Substitutions in an antibody Fv against an AMP-binding enzyme C-terminal domain

The target is an AMP-binding enzyme C-terminal domain-containing protein from rosids: MQVPPAELEHLLHTNPEIDDVAVVPYPDEEAGQIPMAFVVRKPGSNITAAQVMEFVAEQVSPYKKIRRVSFINSIPKSPSGKILRRELVAYALSNGSSKL

The starting design is an antibody Fv: VH: QVQLTESGPGLVAPSQSLSITCTVSGFSLSINAVHWVRQPPGKGLEWLVVIEIGDETDYNSALKSRLSISKDNSKSQVFLKMNSLQTDDTAMYYCARGKSLDYWGQGTTLTVSS VL: DIELTQSPATLSVTPGDSVSLSCRASQSIDSNLHWYQQKSHESPRLLIKYASTLMSGIPSRFSGSGSGTDFTLSINSVETEDFGMYFCQQSDSMPLTFGGGTKLEIK

A model of the two together, with the target as the first chain:
């Protein structure tokens, strides 16, 4: 199943606890790829990974559900403003399964 | 303030078609899924159909051949149609938001009677 | 389809009693279980989402617990406005399904 990053990013940007977000396809042995969100919290926010995933799950078909969340300080972007999705995937793979 | 309001015909003869409209306010249909749920008098709740963001739909399989759902984001309206009505389609019909159904309309009664 | 079995069907209590309502799923639904109250001639009202998250405006005497297949709604010190029907609903997979309900009544 193709991951629709722009649709999920648009939805996540409407959340008042989220400052910025990127959605990337993350490798998965069984599904091939699963949607993963990198989330920048708004200052003072305590939003959890579970709350991010629930927020999306409310509105989308099961195959679009965010299955993995990582919190970061900023979304890496090119000088033209494009999200550097390959860098995010590489970061997630090098970080293993731990979220700390 | 989040609000959903159903409007429909009330009384319909068997074999006719039903059209019910859900009008929403306080949220956008472009980023919120809307579900239809019915409740026969004195009975439990039965999920019918959803229209999700991106216009994807999913139907109760037992009723799929008789149901259709559509929406108009600019009018903030969701439309339910049901064909070939029978007396056991008599129920209160609700629209509700999201998979946790966090807000419900007041419902509209459908009576199917000859 | 995922079947939700609620028990008991009827629960007769005196105001001030504490009660627990059960909802069991036919397969694991993780924490994708929601609880509703429905009073006569009213729409359902969401009390608890995702097994344990209390909705804003719902009294703190209500709480939810469980995951997987076994879920509980607890009401600590039942008040007269709490009498009515209680339903569980799962959102783990489509179609969405509801339990048959538990009637909480005064005795």
């Amino acid at each position: 199943m193709q991951v629709p990053p722009a649709e999920l990013e648009h939805l996540l940007h409407t959340n008042p606890e989220i400052d910025d977000v990127a959605v990337v396809p993350y490798p998965d042995e069984e599904a091939g790829q699963i949607p993963m969100a990198f989330v920048v919290r708004k200052p003072g926010s305590n939003i959890t990974a579970a709350q991010v995933m629930e927020f999306v799950a409310e509105q989308v078909s099961p195959y679009k559900k965010i299955r993995r969340v990582s919190f970061i300080n900023s979304i890496p972007k090119s000088p033209s403003g494009k999200i550097l999705r390959r860098e995010l995937v590489a970061y997630a793979l090098s970080n293993g399964s731990s979220k700390l | 303030q989040v609000q959903l309001t159903e409007s429909g015909p009330g009384l319909v003869a068997p074999s006719q078609s039903l059209s019910i409209t859900c009008t929403v306010s306080g949220f956008s249909l472009s980023i919120n899924a809307v579900h239809w749920v019915r409740q026969p008098p004195g009975k439990g709740l039965e999920w019918l159909v959803v229209i999700e963001i991106g216009d994807e739909t999913d139907y109760n399989s037992a009723l799929k051949s008789r149901l259709s759902i559509s929406k108009d984001n600019s009018k903030s309206q969701v439309f339910l149609k049901m064909n070939s009505l029978q007396t056991d389609d008599t129920a209160m019909y609700y629209c509700a938001r999201g998979k946790s159904l966090d807000y419900w309309g007041q419902g509209t009664t459908l009576t199917v009677s000859s | 389809d995922i079947e939700l079995t609620q028990s008991p069907a009827t629960l007769s209590v005196t105001p001030g009693d504490s009660v627990s309502l059960s909802c069991r799923a036919s397969q694991s639904i993780d924490s994708n279980l929601h609880w509703y109250q429905q009073k006569s001639h009213e729409s359902p009202r969401l009390l608890i989402k995702y097994a344990s998250t209390l909705m804003s405006g719902i009294p703190s005497r209500f709480s939810g617990s469980g995951s997987g297949t076994d879920f509980t709604l607890s009401i600590n010190s039942v008040e007269t406005e709490d009498f009515g029907m209680y339903f569980c609903q799962q959102s783990d997979s489509m179609p969405l399904t509801f339990g048959g309900g538990t009637k909480l009544e005064i005795k």

All structures and outcomes here are computed predictions, untested by experiment. Numbering runs sequentially along each chain, without an antibody numbering scheme. Binder residues are labelled heavy or light; all others belong to the target.

The Fv sits on a mostly helical surface. In CDR-H1, heavy Ile31 rests on Thr14, while heavy Asn32 and Ala33 hydrogen-bond to Gln59. In CDR-H2, heavy Glu52 bonds to Ser61 in a short target loop, and heavy Ile53 lies against Glu7, Leu11, Gln59 and Val60. Heavy Glu56 bonds to Tyr63 and forms a salt bridge with Lys64. Heavy Lys99 and Ser100 in CDR-H3 and light Tyr50 in CDR-L2 surround Glu58.

Each mutant is built from and compared with the reference, the best design so far.

Mutant 1. Problem: Is heavy Ile53Ala + heavy Ser100Arg + light Asp92Ser bad news for predicted binding? Solution: Yes, it suffers badly, and no reliable complex emerges. Alanine removes most of the side chain facing Leu11 and Val60, arginine replaces a small hydrogen-bond partner of Glu58, and light Asp92 in CDR-L3 only grazes Lys65 in the reference. The blame cannot be divided among them.

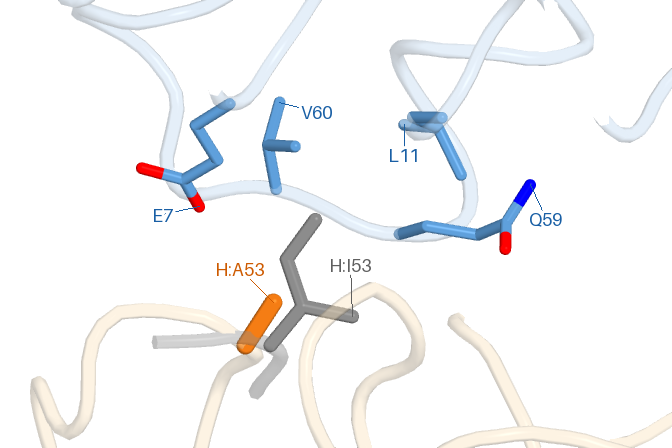
Heavy Ile53Ala near Glu7, Leu11, Gln59 and Val60, with the old side chain gray, the new one orange and target residues blue. The close-ups each come from a single predicted structure, whose polar contacts are dashed; the description keeps to bonds found in a majority of the models.

Mutant 2. Problem: With heavy Gly98Ser, would you expect a stronger or weaker binder? Solution: Neither; the prediction is comparable to before. The CDR-H3 glycine makes little contact, whereas serine meets Glu58 and hydrogen-bonds to Gln59. Heavy Asn32 loses its own bond to Gln59, so gain and loss may cancel. The reference stays.

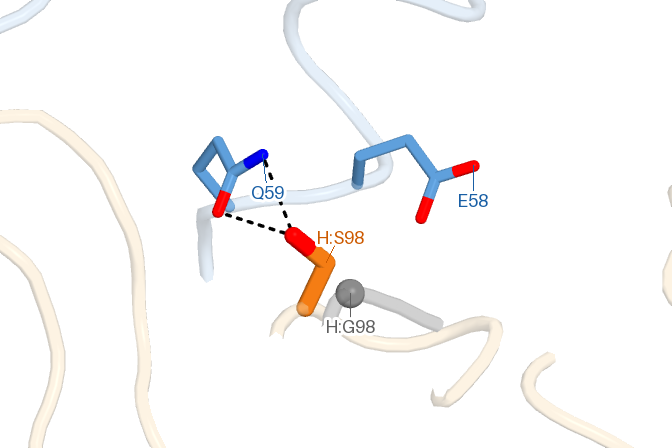
Heavy Gly98Ser beside target Glu58 and Gln59.

Mutant 3. Problem: Does heavy Ile53His weaken or strengthen modelled binding? Solution: It weakens it greatly, leaving no trustworthy pose. Isoleucine fits against the nonpolar Leu11 and Val60, and a flat, polar ring probably suits that spot poorly.

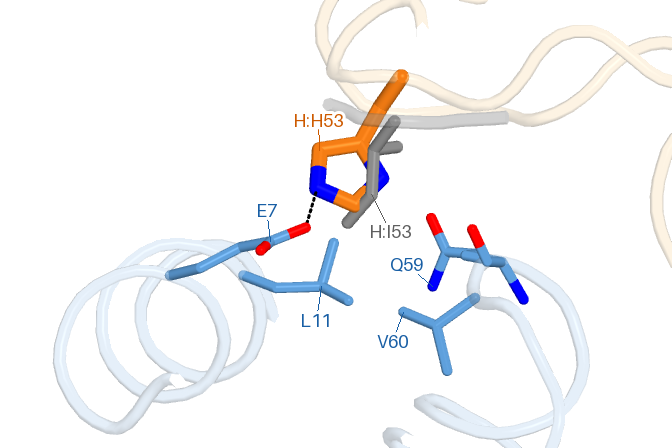
Heavy Ile53His with target Glu7, Leu11, Gln59 and Val60.

Mutant 4. Problem: What happens to predicted binding when the binder carries light Tyr50Ile? Solution: It probably deteriorates. Tyrosine touches Glu54 and Glu58 and hydrogen-bonds to the latter; isoleucine reaches only Glu54. Heavy Lys99 also loses a backbone bond to Glu58, and heavy Asp102 now lies near that like charge. A new salt bridge from heavy Glu52 to Lys64 apparently cannot compensate.

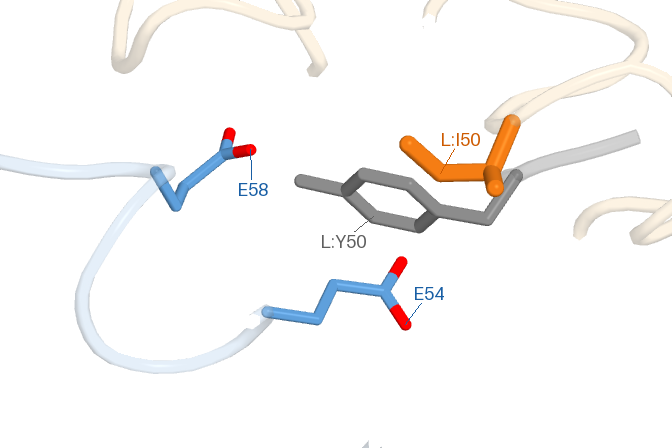
Light Tyr50Ile beside target Glu54 and Glu58.

Mutant 5. Problem: Is heavy Glu52Ile bad news for modelled binding? Solution: Yes, very bad, and the Fv has no dependable placement. Glutamate lies along Val60 and Ser61, bonding to the serine's side chain and backbone. Isoleucine cannot make those bonds, and its branching near the backbone may also fit this loop poorly.

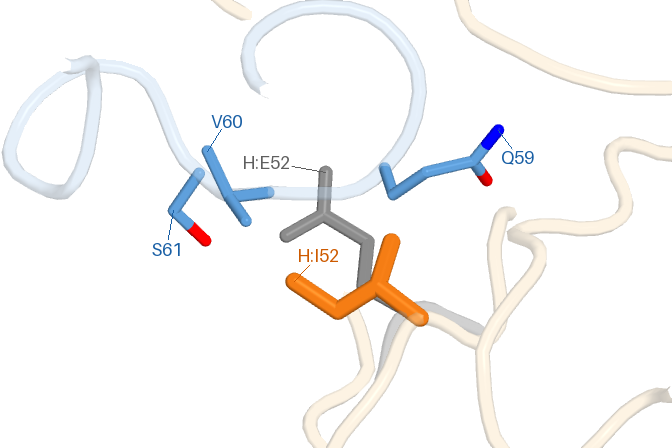
Heavy Glu52Ile near target Gln59, Val60 and Ser61.

Mutant 6. Problem: Would heavy Asn32Lys + heavy Gly98Asn + light Tyr50Leu give a stronger or weaker predicted binder? Solution: Much weaker, with no credible complex. Heavy Asn32 and light Tyr50, hydrogen-bond partners of Gln59 and Glu58 respectively, are both replaced, and heavy 98 grows beside those same target residues. This mutant cannot show which change matters most.

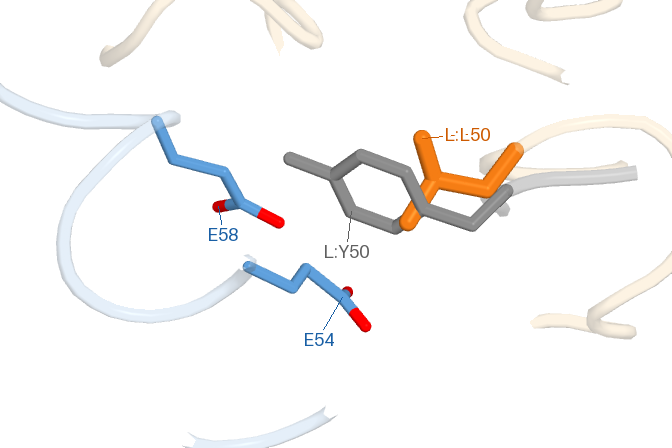
Light Tyr50Leu, one of this mutant's substitutions, with target Glu54 and Glu58.

Mutant 7. Problem: Does light Tyr50Leu alone weaken or strengthen predicted binding? Solution: It weakens it. Like isoleucine, leucine keeps Glu54 but loses Glu58, suggesting that tyrosine's reach and hydroxyl matter. The loss is milder than in mutant 6, so the heavy substitutions probably contribute there.

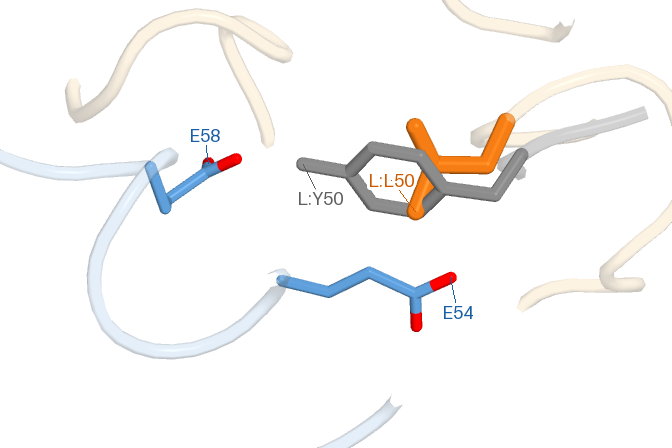
Light Tyr50Leu on its own beside target Glu54 and Glu58.

Mutant 8. Problem: What happens to predicted binding with heavy Glu52His + Ile53Leu + Gly98Ser? Solution: It probably improves. Histidine keeps the contact with Val60 and the bond to Ser61's side chain. Leucine covers the same residues as isoleucine and gains a backbone bond to Gln59, while serine again takes over heavy Asn32's bond to Gln59. No single substitution can claim the gain, and all three pass into the new reference.

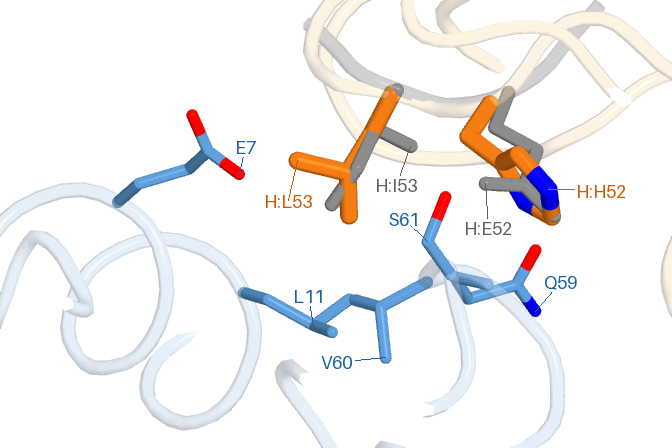
Heavy Ile53Leu and Glu52His with target Glu7, Leu11, Gln59, Val60 and Ser61.

Mutant 9. Problem: Is heavy Gly54Arg + Lys99Arg + Ser100Pro bad news for predicted binding? Solution: Yes, it falls sharply. Heavy Arg54 in CDR-H2 reaches Glu7, but neighbouring heavy Leu53 loses Glu7, Val60 and its backbone bond to Gln59. Heavy Arg99 keeps most of lysine's contacts. Proline, lacking both a hydroxyl and a backbone NH, forfeits serine's bonds to Glu58. That loss is a plausible cause, though not isolated.

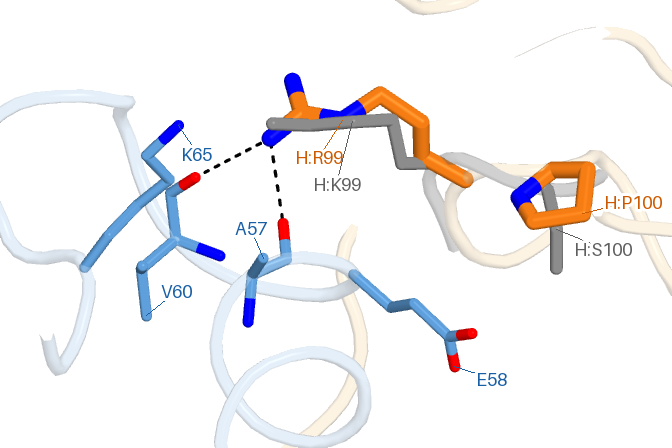
Heavy Lys99Arg and Ser100Pro near target Ala57, Glu58, Val60 and Lys65.

Mutant 10. Problem: With heavy Ser98Tyr, would you expect a stronger or weaker binder? Solution: Far weaker in the prediction, which finds no convincing pose. Serine tucks against Glu58 and bonds to Gln59. Since glycine also works here, the likely trouble is too little room for a ring.

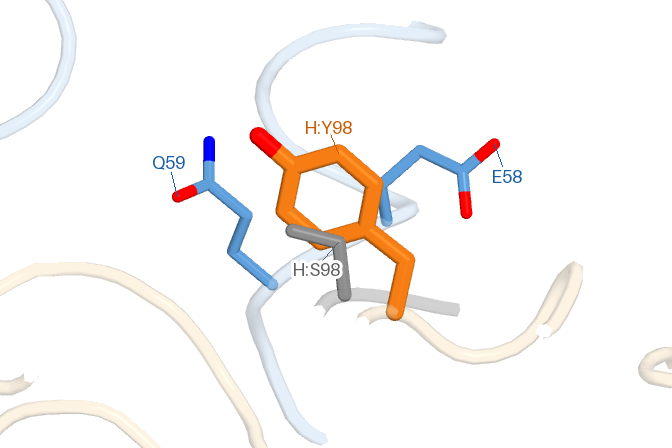
Heavy Ser98Tyr beside target Glu58 and Gln59.

Mutant 11. Problem: Does heavy Leu53Ile weaken or strengthen modelled binding? Solution: It strengthens it, and this mutant becomes the reference. Both side chains touch the same target residues, and the backbone bond to Gln59 persists, so the contacts do not explain the gain. With isoleucine restored, the advance over the start rests on heavy His52 and Ser98.

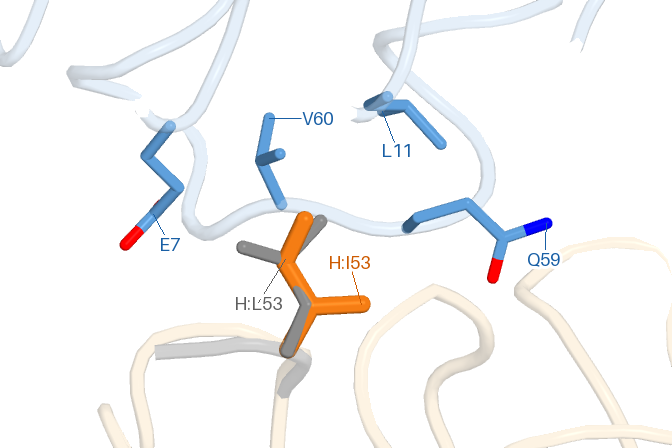
Heavy Leu53Ile with target Glu7, Leu11, Gln59 and Val60.

Mutant 12. Problem: What happens to predicted binding with heavy His52Lys + Glu56Trp + Asp58Leu? Solution: It probably deteriorates severely; no reliable pose is found. These CDR-H2 substitutions remove the ring against Val60 and Ser61, the acid paired with Lys64, and an aspartate that skims Ser61 and Pro62. More positive charge near Lys64 or tryptophan's bulk could be responsible, but neither is tested alone.

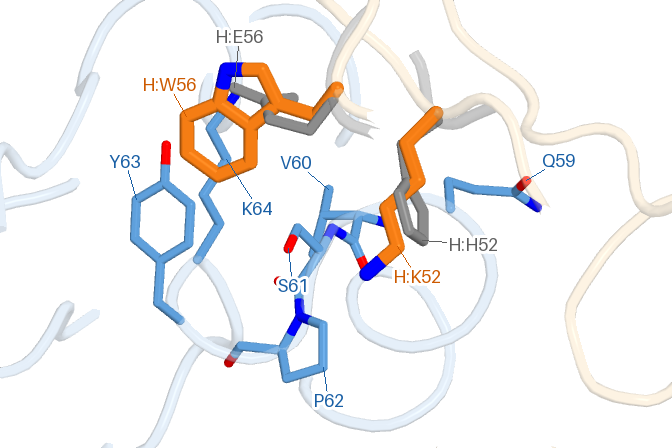
Heavy Glu56Trp and His52Lys, laid onto the reference's pose, with target Gln59 through Lys64.

Mutant 13. Problem: Is heavy Glu56Gln bad news for modelled binding? Solution: No, it is neutral news. Glutamine trades the salt bridge with Lys64 for a hydrogen bond and loses the bond to Tyr63. It also removes a like charge near Glu7, and heavy Asp58 gains a bond to Ser61. These effects may balance, and the reference keeps glutamate.

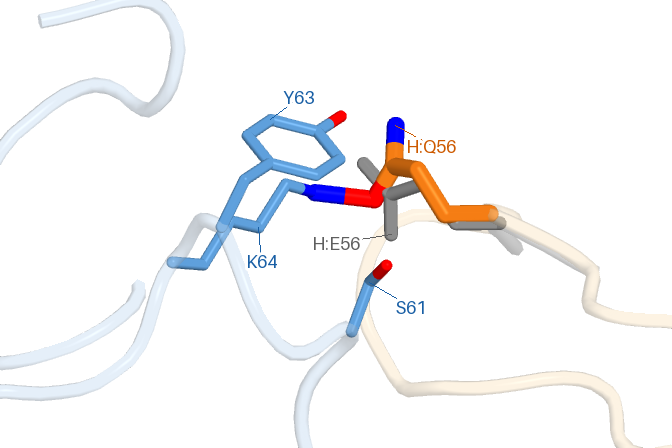
Heavy Glu56Gln near target Ser61, Tyr63 and Lys64.

Mutant 14. Problem: Would heavy His52Leu give a stronger or weaker predicted binder? Solution: Weaker. Leucine still touches Val60 and Ser61 but lacks histidine's bond to the Ser61 backbone. Heavy Asn32 and Glu56 also lose some packing against the target. With the isoleucine result, this suggests that aliphatic side chains sit poorly on this loop.

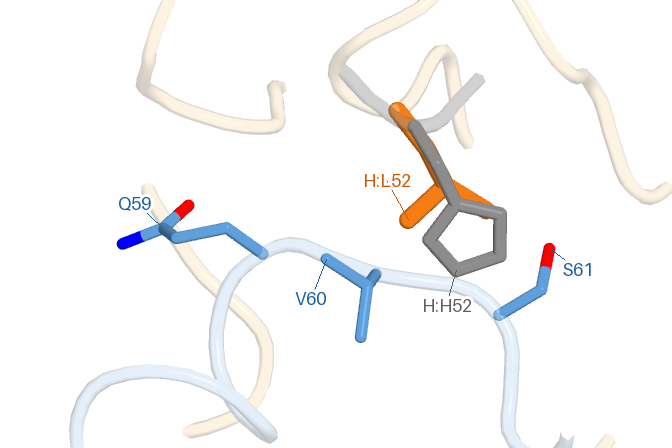
Heavy His52Leu beside target Gln59, Val60 and Ser61.

Mutant 15. Problem: Does heavy Ile31Glu weaken or strengthen predicted binding? Solution: Neither; it holds steady. Glutamate keeps the contacts with His10 and Thr14 and gives up Leu11. The position may be exposed enough to tolerate a charge, but isoleucine stays in the reference.

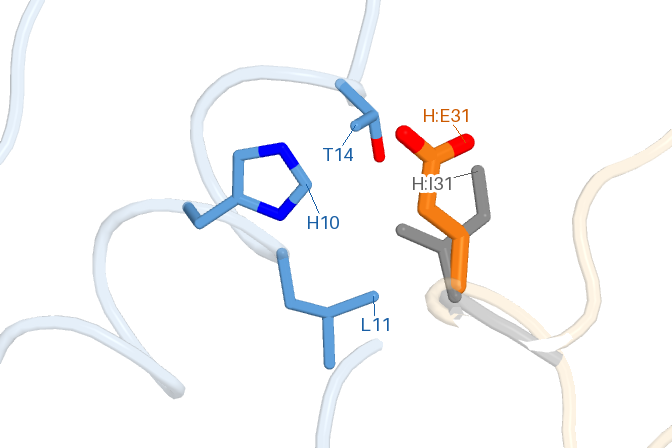
Heavy Ile31Glu with target His10, Leu11 and Thr14.

Mutant 16. Problem: What happens to modelled binding when the binder carries heavy Ile53Glu? Solution: It probably worsens. Glutamate retains Val60 and the backbone bond to Gln59, and forms a salt bridge with Lys64, but no longer lies against Glu7, Leu11 or Gln59. The ion pair seems a poor exchange for that nonpolar packing.

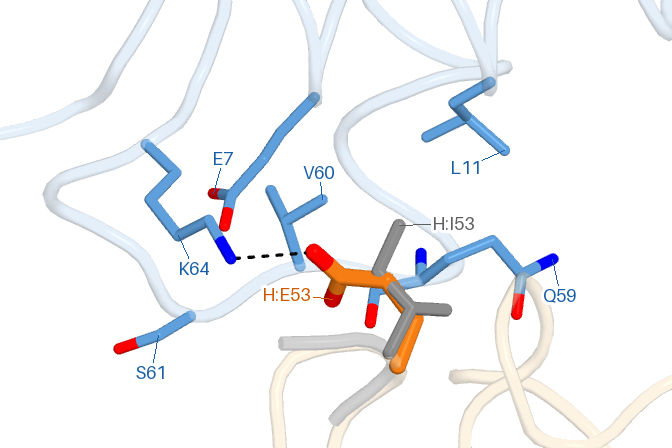
Heavy Ile53Glu among target Glu7, Leu11, Gln59, Val60, Ser61 and Lys64.

Mutant 17. Problem: Is heavy His52Tyr bad news for predicted binding? Solution: No, good news: it rises, making this the reference. Tyrosine gives up the bond to the Ser61 backbone yet extends the contact from Val60 and Ser61 to Pro62. Aromatic rings often pack well on proline, so broader coverage may count for more here than a hydrogen bond.

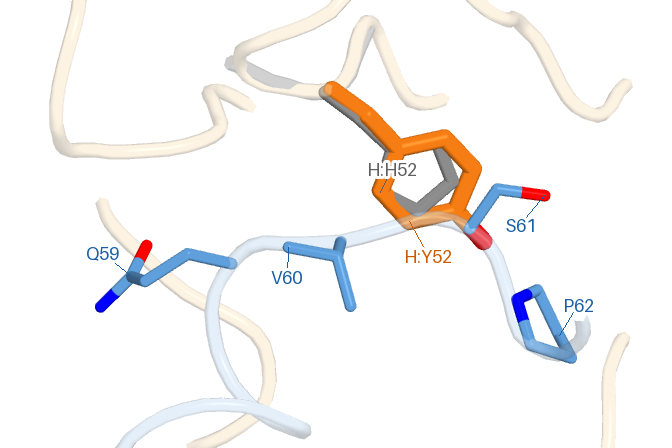
Heavy His52Tyr along target Gln59, Val60, Ser61 and Pro62.

Mutant 18. Problem: With heavy Gly54Leu, would you expect a stronger or weaker binder? Solution: Weaker, by prediction. Where glycine only brushes the target, leucine meets Pro4, Glu7 and Lys64. However, heavy Tyr52 loses Pro62, heavy Ile53 loses Glu7, and heavy Glu56 bonds to Ser61 instead of Tyr63. The added bulk seems to displace its neighbours, and glycine stays.

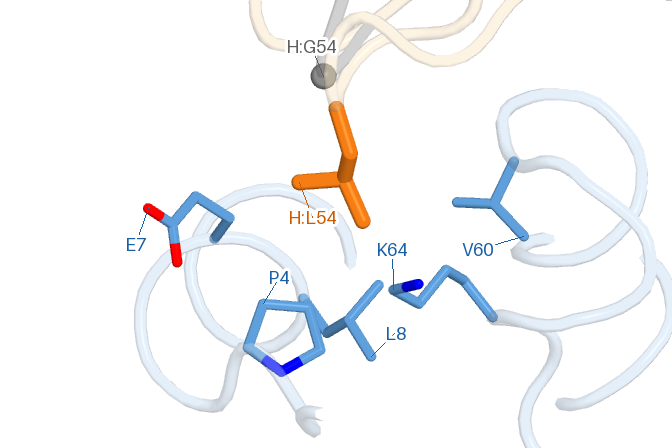
Heavy Gly54Leu near target Pro4, Glu7, Leu8, Val60 and Lys64.

The best design overall is mutant 17. It differs from the start by heavy Glu52Tyr + Gly98Ser and is predicted to bind far better, with a confidently modelled interface.

Its sequence is: VH: QVQLTESGPGLVAPSQSLSITCTVSGFSLSINAVHWVRQPPGKGLEWLVVIYIGDETDYNSALKSRLSISKDNSKSQVFLKMNSLQTDDTAMYYCARSKSLDYWGQGTTLTVSS VL: DIELTQSPATLSVTPGDSVSLSCRASQSIDSNLHWYQQKSHESPRLLIKYASTLMSGIPSRFSGSGSGTDFTLSINSVETEDFGMYFCQQSDSMPLTFGGGTKLEIK

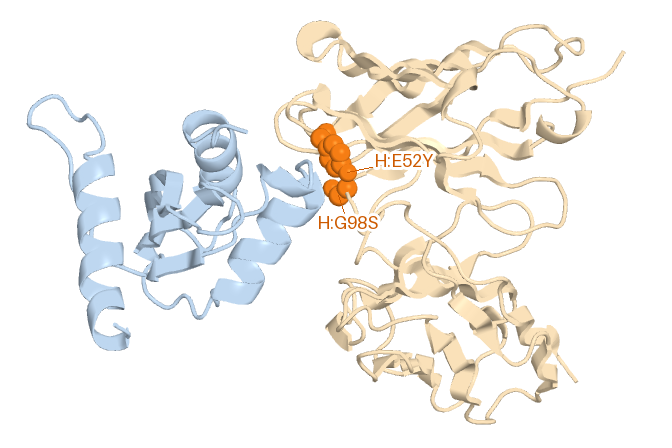
The whole final complex, with the target pale blue, the binder pale orange and side chains that differ from the start as orange spheres.

For this target, the predictions favor a binder that holds the stretch from Glu58 to Lys64 and the adjacent Leu11. Heavy 52 does best with an aromatic ring, especially tyrosine, across Val60, Ser61 and Pro62. Heavy 53 needs a branched nonpolar side chain against Leu11 and Val60, preferably isoleucine. Glu58 is best met by light Tyr50, alongside the hydrogen bonds of heavy Lys99 and Ser100, although those two are changed only in combinations. Heavy 98 should stay small, with serine able to bond to Gln59, and heavy 54 does best as glycine. There is more freedom at heavy 31, which accepts glutamate, and heavy 56, which accepts glutamine.

The predictions argue against aliphatic side chains at heavy 52 or light 50, polar or charged ones at heavy 53, and bulk at heavy 54 or 98.